User: How can a small helical protein hold a surface where greasy side chains sit close to charged ones? The site is on a polymerase nucleotidyl transferase domain-containing protein from Bacteroidota, and the binder has 84 residues.

Target sequence: MIDLIKNNTEALASICVEHYVKSLHLFGSAAKGDFNPKKSDLDFVVEFNDAIDPIDYADNFFSLLDALKQLFQKEVDLLSFRALRNQVIISEFNNTKVQLYAA

Starting binder: MEFVDLAMEVVSGSSGLPEHVRRQLRFFLRDAEFEAEELREQGMDDLVKRLAEIIYKKTGERIKEYDDPAYEELKRIYEEYKKQ

Here is the predicted structure of the unmutated complex.
Amino acid sequence: MIDLIKNNTEALASICVEHYVKSLHLFGSAAKGDFNPKKSDLDFVVEFNDAIDPIDYADNFFSLLDALKQLFQKEVDLLSFRALRNQVIISEFNNTKVQLYAA
Amino acid sequence: MEFVDLAMEVVSGSSGLPEHVRRQLRFFLRDAEFEAEELREQGMDDLVKRLAEIIYKKTGERIKEYDDPAYEELKRIYEEYKKQ
């Protein structure tokens, strides 16, 4: 997993800038090194810059999701940090998170 | 009943969408619910309706990629929502 991220660092940063990303974290099995390429969903938590207009939110969310899928050629689960409510997911995020981008 | 809640029900009940698509839409709709609640709490009902239209279009575009009958259900509930 680390090599896939390291090979795409500049492209990832450009995508994050274009999509108003304040921070992006990988979490879950891919972050722990348990990644199986055949089972491979990538799980990200994103924090958006507060400046994004609520009306632009939906376009921005799906554009970011699609850009990440294209960049890594994998299925992607994209979660917003503010929308995390499930304590099991929150615990997994806090225990496994790897910061990939910070503005 | 808010449009985002109705859309969540349609997506969650779909049988024809691949699981990863259904999951992506559910995460998107969960976050969009926060946007709608925030606008409503501020009394911005016109923007809530505009957000609902955007949610309908983006969710619908994703569903249409798979020719799933959930698109017609989403369209039906959005047309009813607009009349309010």

Expert: It has to cover nonpolar groups without stranding charges away from water. The target presents a helical face including Pro54, Tyr57, Phe61 and Phe62, with Asp77 and Arg82 nearby, and the binder meets it with its second and third helices. Every structure here, like every gain, loss or tie, is computed rather than measured.

User: The binder's Phe28 rests against the target's Tyr57, Ala58, Phe61 and Phe62. What does tyrosine in its place do to the strength of the complex?

Expert: Nothing notable is predicted, so the parent sequence, the best design so far, stands. The ring keeps most of its packing, and the hydroxyl hydrogen-bonds to the backbone of target Ala58, perhaps just repaying the cost of leaving water.

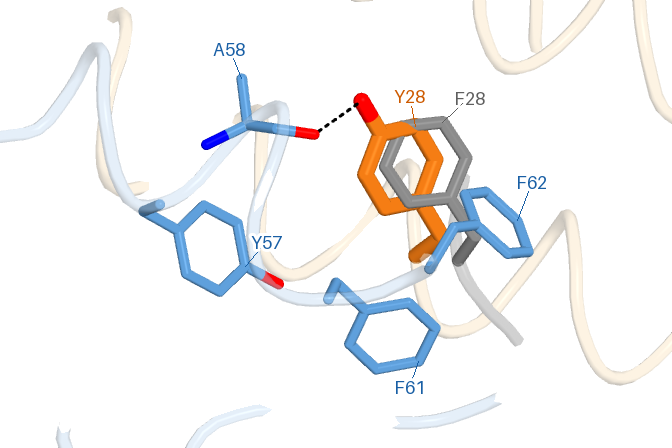
Tyrosine in place of Phe28 near Tyr57, Ala58, Phe61 and Phe62, with the old side chain gray, the new one orange and target residues blue. Dashes in these pictures mark polar contacts in a single prediction; some don't hold up in repeat predictions, and the text doesn't count them.

User: Could arginine in place of Phe28, with serine in place of Glu35, give a tighter hold? That glutamate touches the target's Pro54 and Tyr57 and forms a salt bridge with its Arg82.

Expert: No, the predicted hold is looser, with no reliable placement of the binder. A charge among aromatic rings is plausibly costly, but the serine may contribute too.

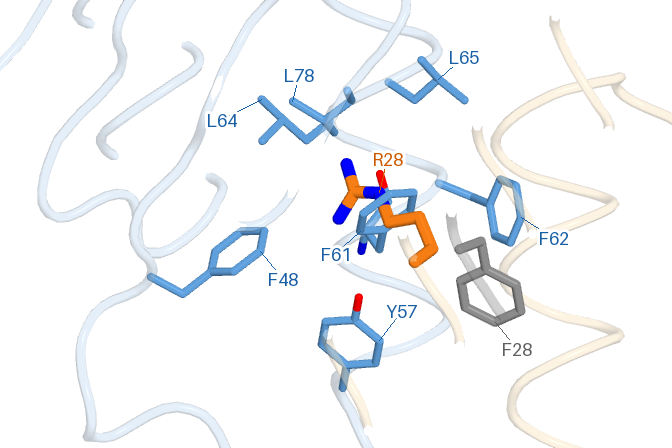
Arginine in place of Phe28, laid onto the earlier pose, near target Tyr57, Phe61 and Phe62.

User: Take lysine in place of both Arg23 and Gln24, and tyrosine in place of Phe27. On the target, Arg23 pairs with Asp77, Gln24 touches Leu65 and hydrogen-bonds to the Val76 backbone, and Phe27 lies against Leu79. Are these worth keeping?

Expert: No, predicted binding declines. The binder's position becomes uncertain, leaving no contacts to explain the loss or single out one change.

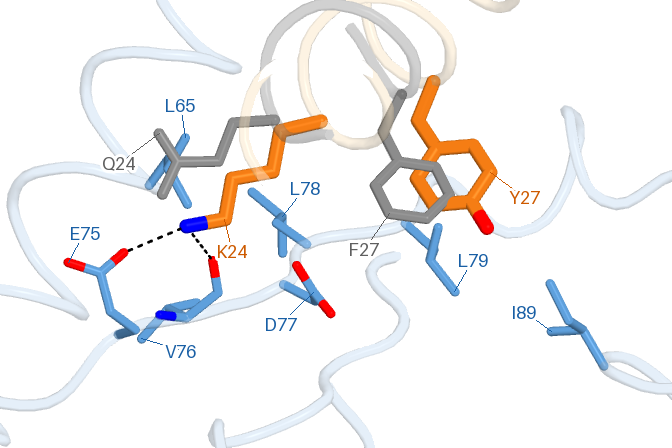
Lysine in place of Gln24 and tyrosine in place of Phe27, near target Leu65, Val76 and Leu79.

User: Binder Phe34 leans on the target's Arg82 and Arg85. Does a variant with leucine there show enhanced affinity?

Expert: No, predicted affinity is comparable, and the parent sequence stays. Leucine touches both arginines and target Ala83, while binder Glu38 gains a salt bridge to Arg82. An aromatic ring seems dispensable here.

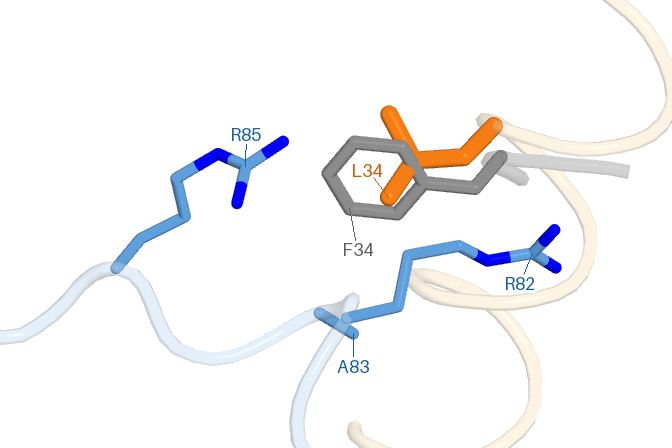
Leucine in place of Phe34, near target Arg82, Ala83 and Arg85.

User: What happens to the complex with leucine in place of Phe28, glutamate in place of Asp31 and methionine in place of Leu47? Asp31 hydrogen-bonds to the target's Tyr57 and Ser80 and pairs with Arg82; Leu47 touches its Ile55.

Expert: It is predicted to weaken, and no dependable pose emerges. Leucine may cover the target's aromatic patch less well than phenylalanine, though the changes cannot be separated.

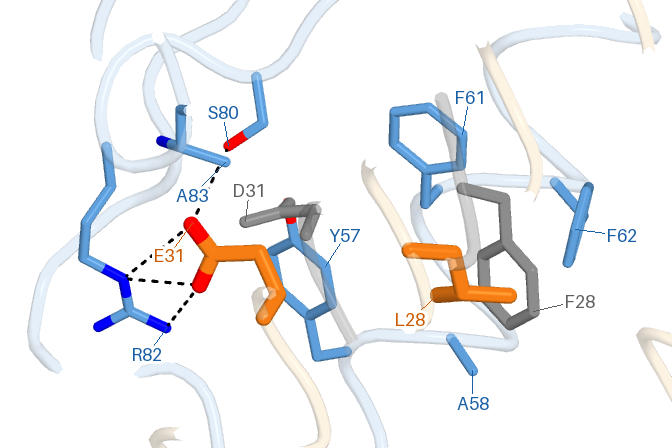
Glutamate in place of Asp31 and leucine in place of Phe28, near target Tyr57, Phe61, Ser80 and Arg82.

User: Binder Lys58 lies against the target's Phe62 and forms a salt bridge with Asp59. Could histidine there tighten the hold?

Expert: No, the modelled hold stays similar, so lysine remains. Histidine hydrogen-bonds to Asp59 and touches target Ala58 and Phe62, suggesting that a hydrogen bond can stand in for the charge pair.

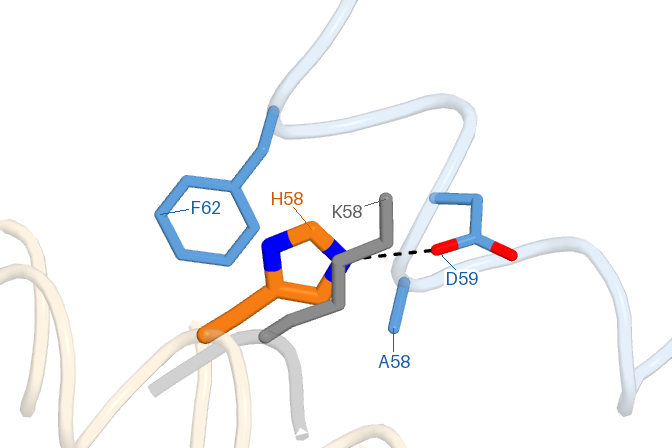
Histidine in place of Lys58, near target Ala58, Asp59 and Phe62.

User: Is threonine in place of Asp31 worth adopting, along with lysine in place of Ala32, which only grazes the target's Tyr57?

Expert: No, computed binding declines, and the arrangement is unresolved. Threonine cannot form the salt bridge with target Arg82, and lysine may crowd Tyr57; either could be responsible.

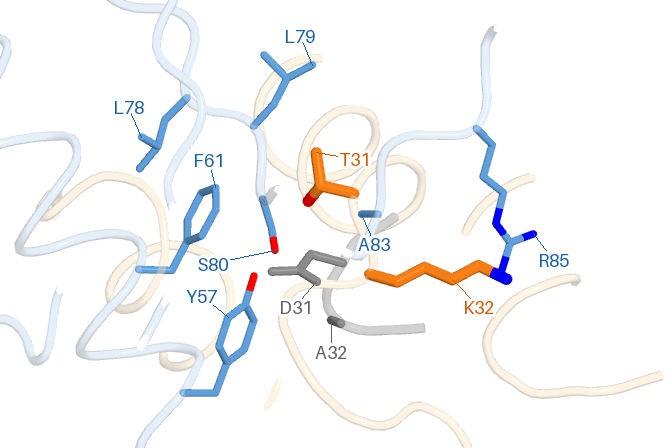
Threonine in place of Asp31 and lysine in place of Ala32, laid onto the earlier pose, near target Tyr57 and Ser80.

User: Does isoleucine in place of Arg23, the partner of target Asp77, enhance affinity?

Expert: No, predicted affinity is diminished, with no trustworthy docking. This change comes alone, so the arginine matters, probably through its salt bridge.

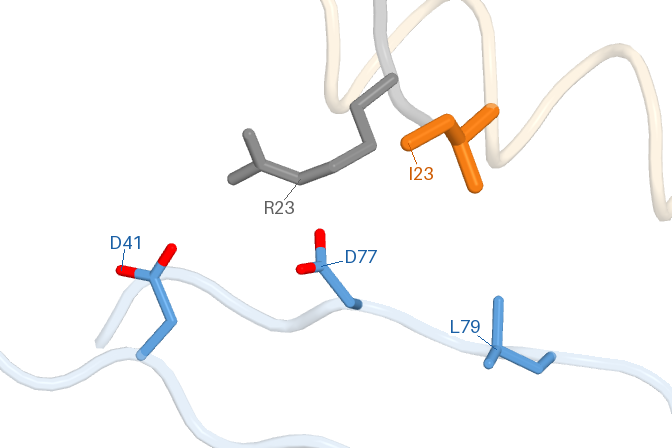
Isoleucine in place of Arg23, near target Asp41, Asp77 and Leu79.

User: What does tyrosine in place of Glu35 do to the complex, given that glutamate's contacts with target Pro54, Tyr57 and Arg82?

Expert: It strengthens the predicted complex greatly, and this variant becomes the parent sequence. Tyrosine packs against all three. A broad ring covering proline and a neighbouring aromatic is apparently worth more than the lost salt bridge.

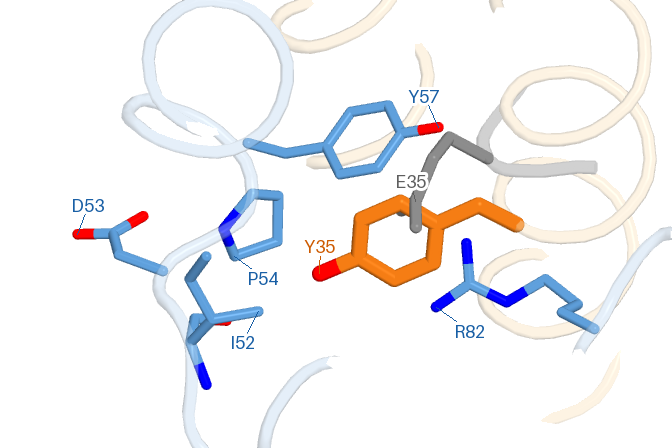
Tyrosine in place of Glu35, near target Pro54, Tyr57 and Arg82.

User: Binder Phe27 now touches the target's Asp77 and Leu79. Could threonine there give a tighter hold?

Expert: Yes, the hold is predicted to tighten, and threonine is carried forward. It still touches Leu79 and adds a hydrogen bond to the backbone of target Ser80, although binder Asp31 loses its bond to Tyr57. A small hydroxyl-bearing residue likely suits this exposed strand.

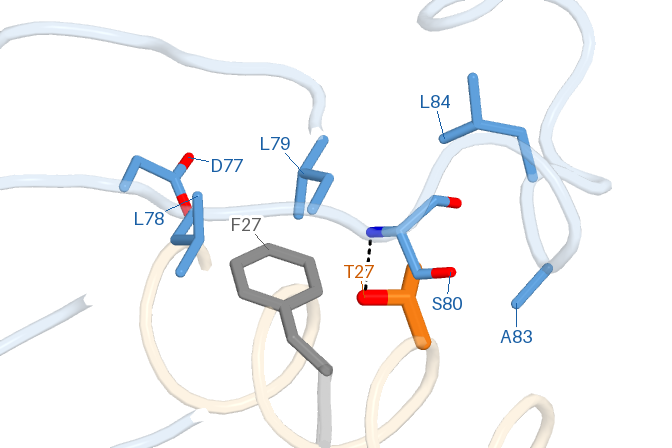
Threonine in place of Phe27, near target Asp77, Leu79 and Ser80.

User: Binder Leu39 sits against target Pro54. Would isoleucine there be worth keeping?

Expert: No, predicted binding declines. Isoleucine still touches Pro54, so the contacts don't explain it. Branching next to the backbone may suit the helix less well.

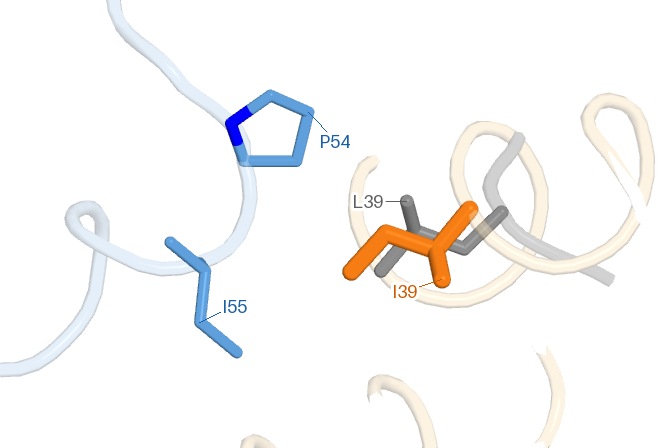
Isoleucine in place of Leu39, near target Pro54 and Ile55.

User: Is affinity enhanced by asparagine in place of Gln24 with alanine in place of Glu38? Gln24 currently touches the target's Phe61 and Leu65 and bonds to the Val76 backbone; Glu38 just brushes its Pro54.

Expert: No, predicted affinity is sharply diminished. Asparagine hydrogen-bonds to the backbone at Val76 and Leu78 but leaves Phe61 and Leu65, and alanine makes no lasting contact. Lost nonpolar cover may be the cause, though neither change is isolated.

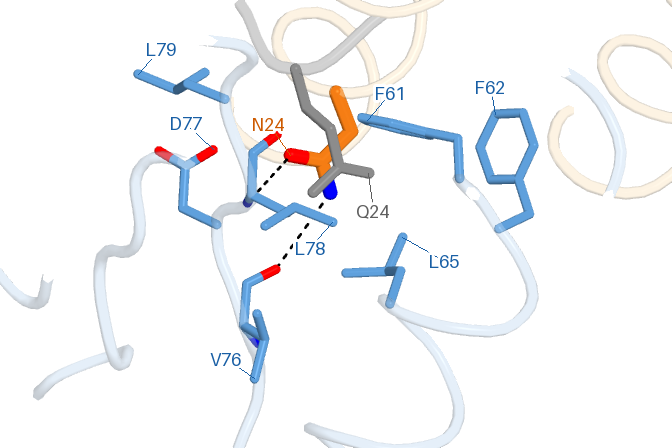
Asparagine in place of Gln24, near target Phe61, Leu65, Val76 and Leu78.

User: What about histidine in place of Gln24, with valine in place of Thr27, which touches target Leu79 and bonds to the Ser80 backbone?

Expert: The modelled complex is much weaker, with no settled pose. Valine resembles threonine in shape but lacks the hydroxyl for that bond; histidine may also fit poorly.

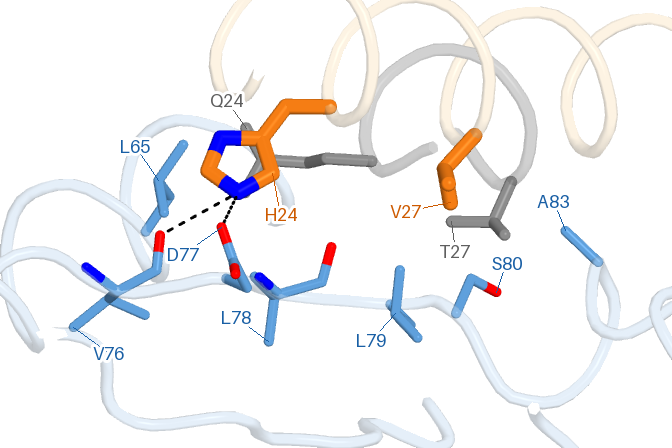
Histidine in place of Gln24 and valine in place of Thr27, near target Leu65, Leu79 and Ser80.

User: Could serine in place of Ala32, with phenylalanine in place of both Tyr35 and Leu39, tighten the hold? On the target, Ala32 now touches Tyr57, Tyr35 touches Ile52, Pro54, Tyr57 and Arg82, and Leu39 touches Pro54.

Expert: No, the predicted hold is far looser. Binder Phe35 loses Ile52 and Arg82, and Ser32 hardly reaches Tyr57, although Phe39 adds target Ile55. The tyrosine hydroxyl may matter, but the other changes could share the blame.

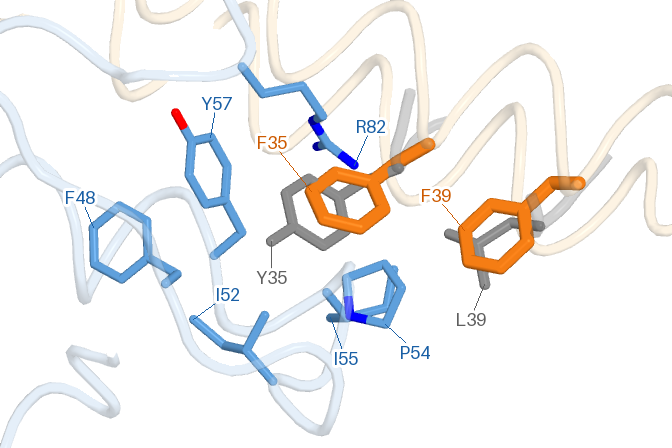
Phenylalanine in place of Tyr35 and Leu39, near target Ile52, Pro54, Ile55 and Arg82.

User: Is glutamate in place of Asp31 worth adopting with serine in place of Ile54? Asp31 touches the target's Tyr57, bonds to Ser80 and pairs with Arg82; Ile54 rests on its Ile55.

Expert: Yes, predicted binding improves, and both enter the parent sequence. Glutamate keeps those interactions and also packs along Arg82. Serine makes only faint contact, while binder Leu47 regains target Ile55. The longer acid may fit better, though the credit cannot be divided. Its earlier appearance in a weaker variant involved different companions and a different parent sequence.

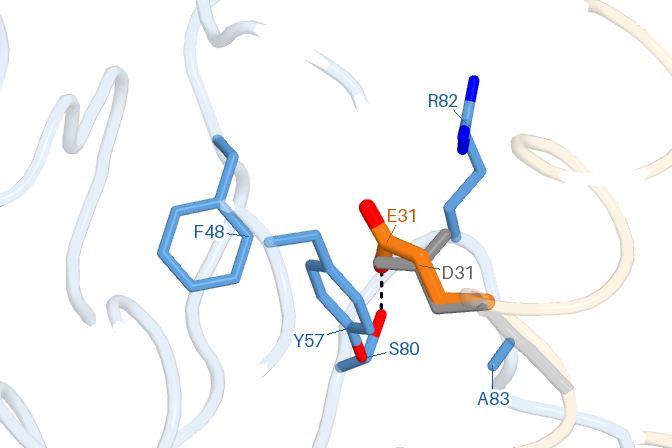
Glutamate in place of Asp31, near target Tyr57, Ser80 and Arg82.

User: Does affinity rise with asparagine in place of His20, methionine in place of Gln24 and glutamine in place of Lys58? On the target, His20 touches Asp77, Gln24 now touches only Phe61, and Lys58 touches Ala58 and Phe62 while pairing with Asp59.

Expert: Yes, predicted affinity is enhanced, and all three are kept. Asparagine hydrogen-bonds to Asp77, methionine packs against target Phe61, Leu65 and Leu78, and glutamine keeps lysine's packing while hydrogen-bonding to Asp59. A flexible nonpolar chain plausibly suits that greasy patch, but no change is tested alone.

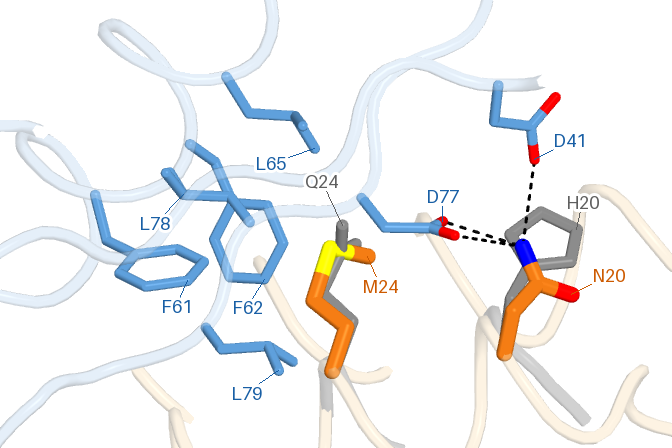
Methionine in place of Gln24 and asparagine in place of His20, near target Phe61, Leu65, Asp77 and Leu78.

User: Which design is best overall?

Expert: That variant, predicted to bind far better than the start, with a confidently modelled interface. It carries Asn20, Met24, Thr27, Glu31, Tyr35, Ser54 and Gln58.

Final binder: MEFVDLAMEVVSGSSGLPENVRRMLRTFLREAEFYAEELREQGMDDLVKRLAESIYKQTGERIKEYDDPAYEELKRIYEEYKKQ

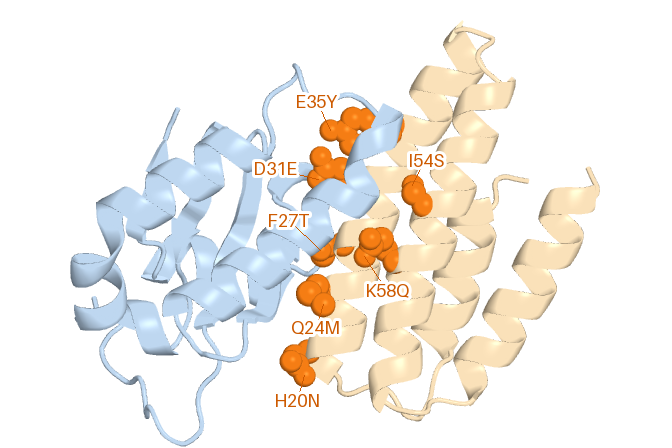
The whole final complex, with the target pale blue, the binder pale orange and side chains that differ from the start as orange spheres.

User: What does this target want from a binder?

Expert: The predictions favor an aromatic ring at binder position 28 against the target's Tyr57, Phe61 and Phe62, tyrosine at 35 over its Pro54, and leucine at 39. Along the target's strand, they favor arginine at 23 for Asp77 and threonine at 27 for the Ser80 backbone. Methionine at 24 for the nonpolar patch and an acid at 31 for Ser80 and Arg82 also look suitable, on evidence from combined changes. Position 34 tolerates leucine, and 58 accepts several hydrogen-bond donors facing target Asp59.

They argue against isoleucine at 23 or 39. Less certainly, they discourage losing the ring at 28, the acid at 31 or the hydroxyls at 27 and 35, and putting lysine, asparagine or histidine at 24.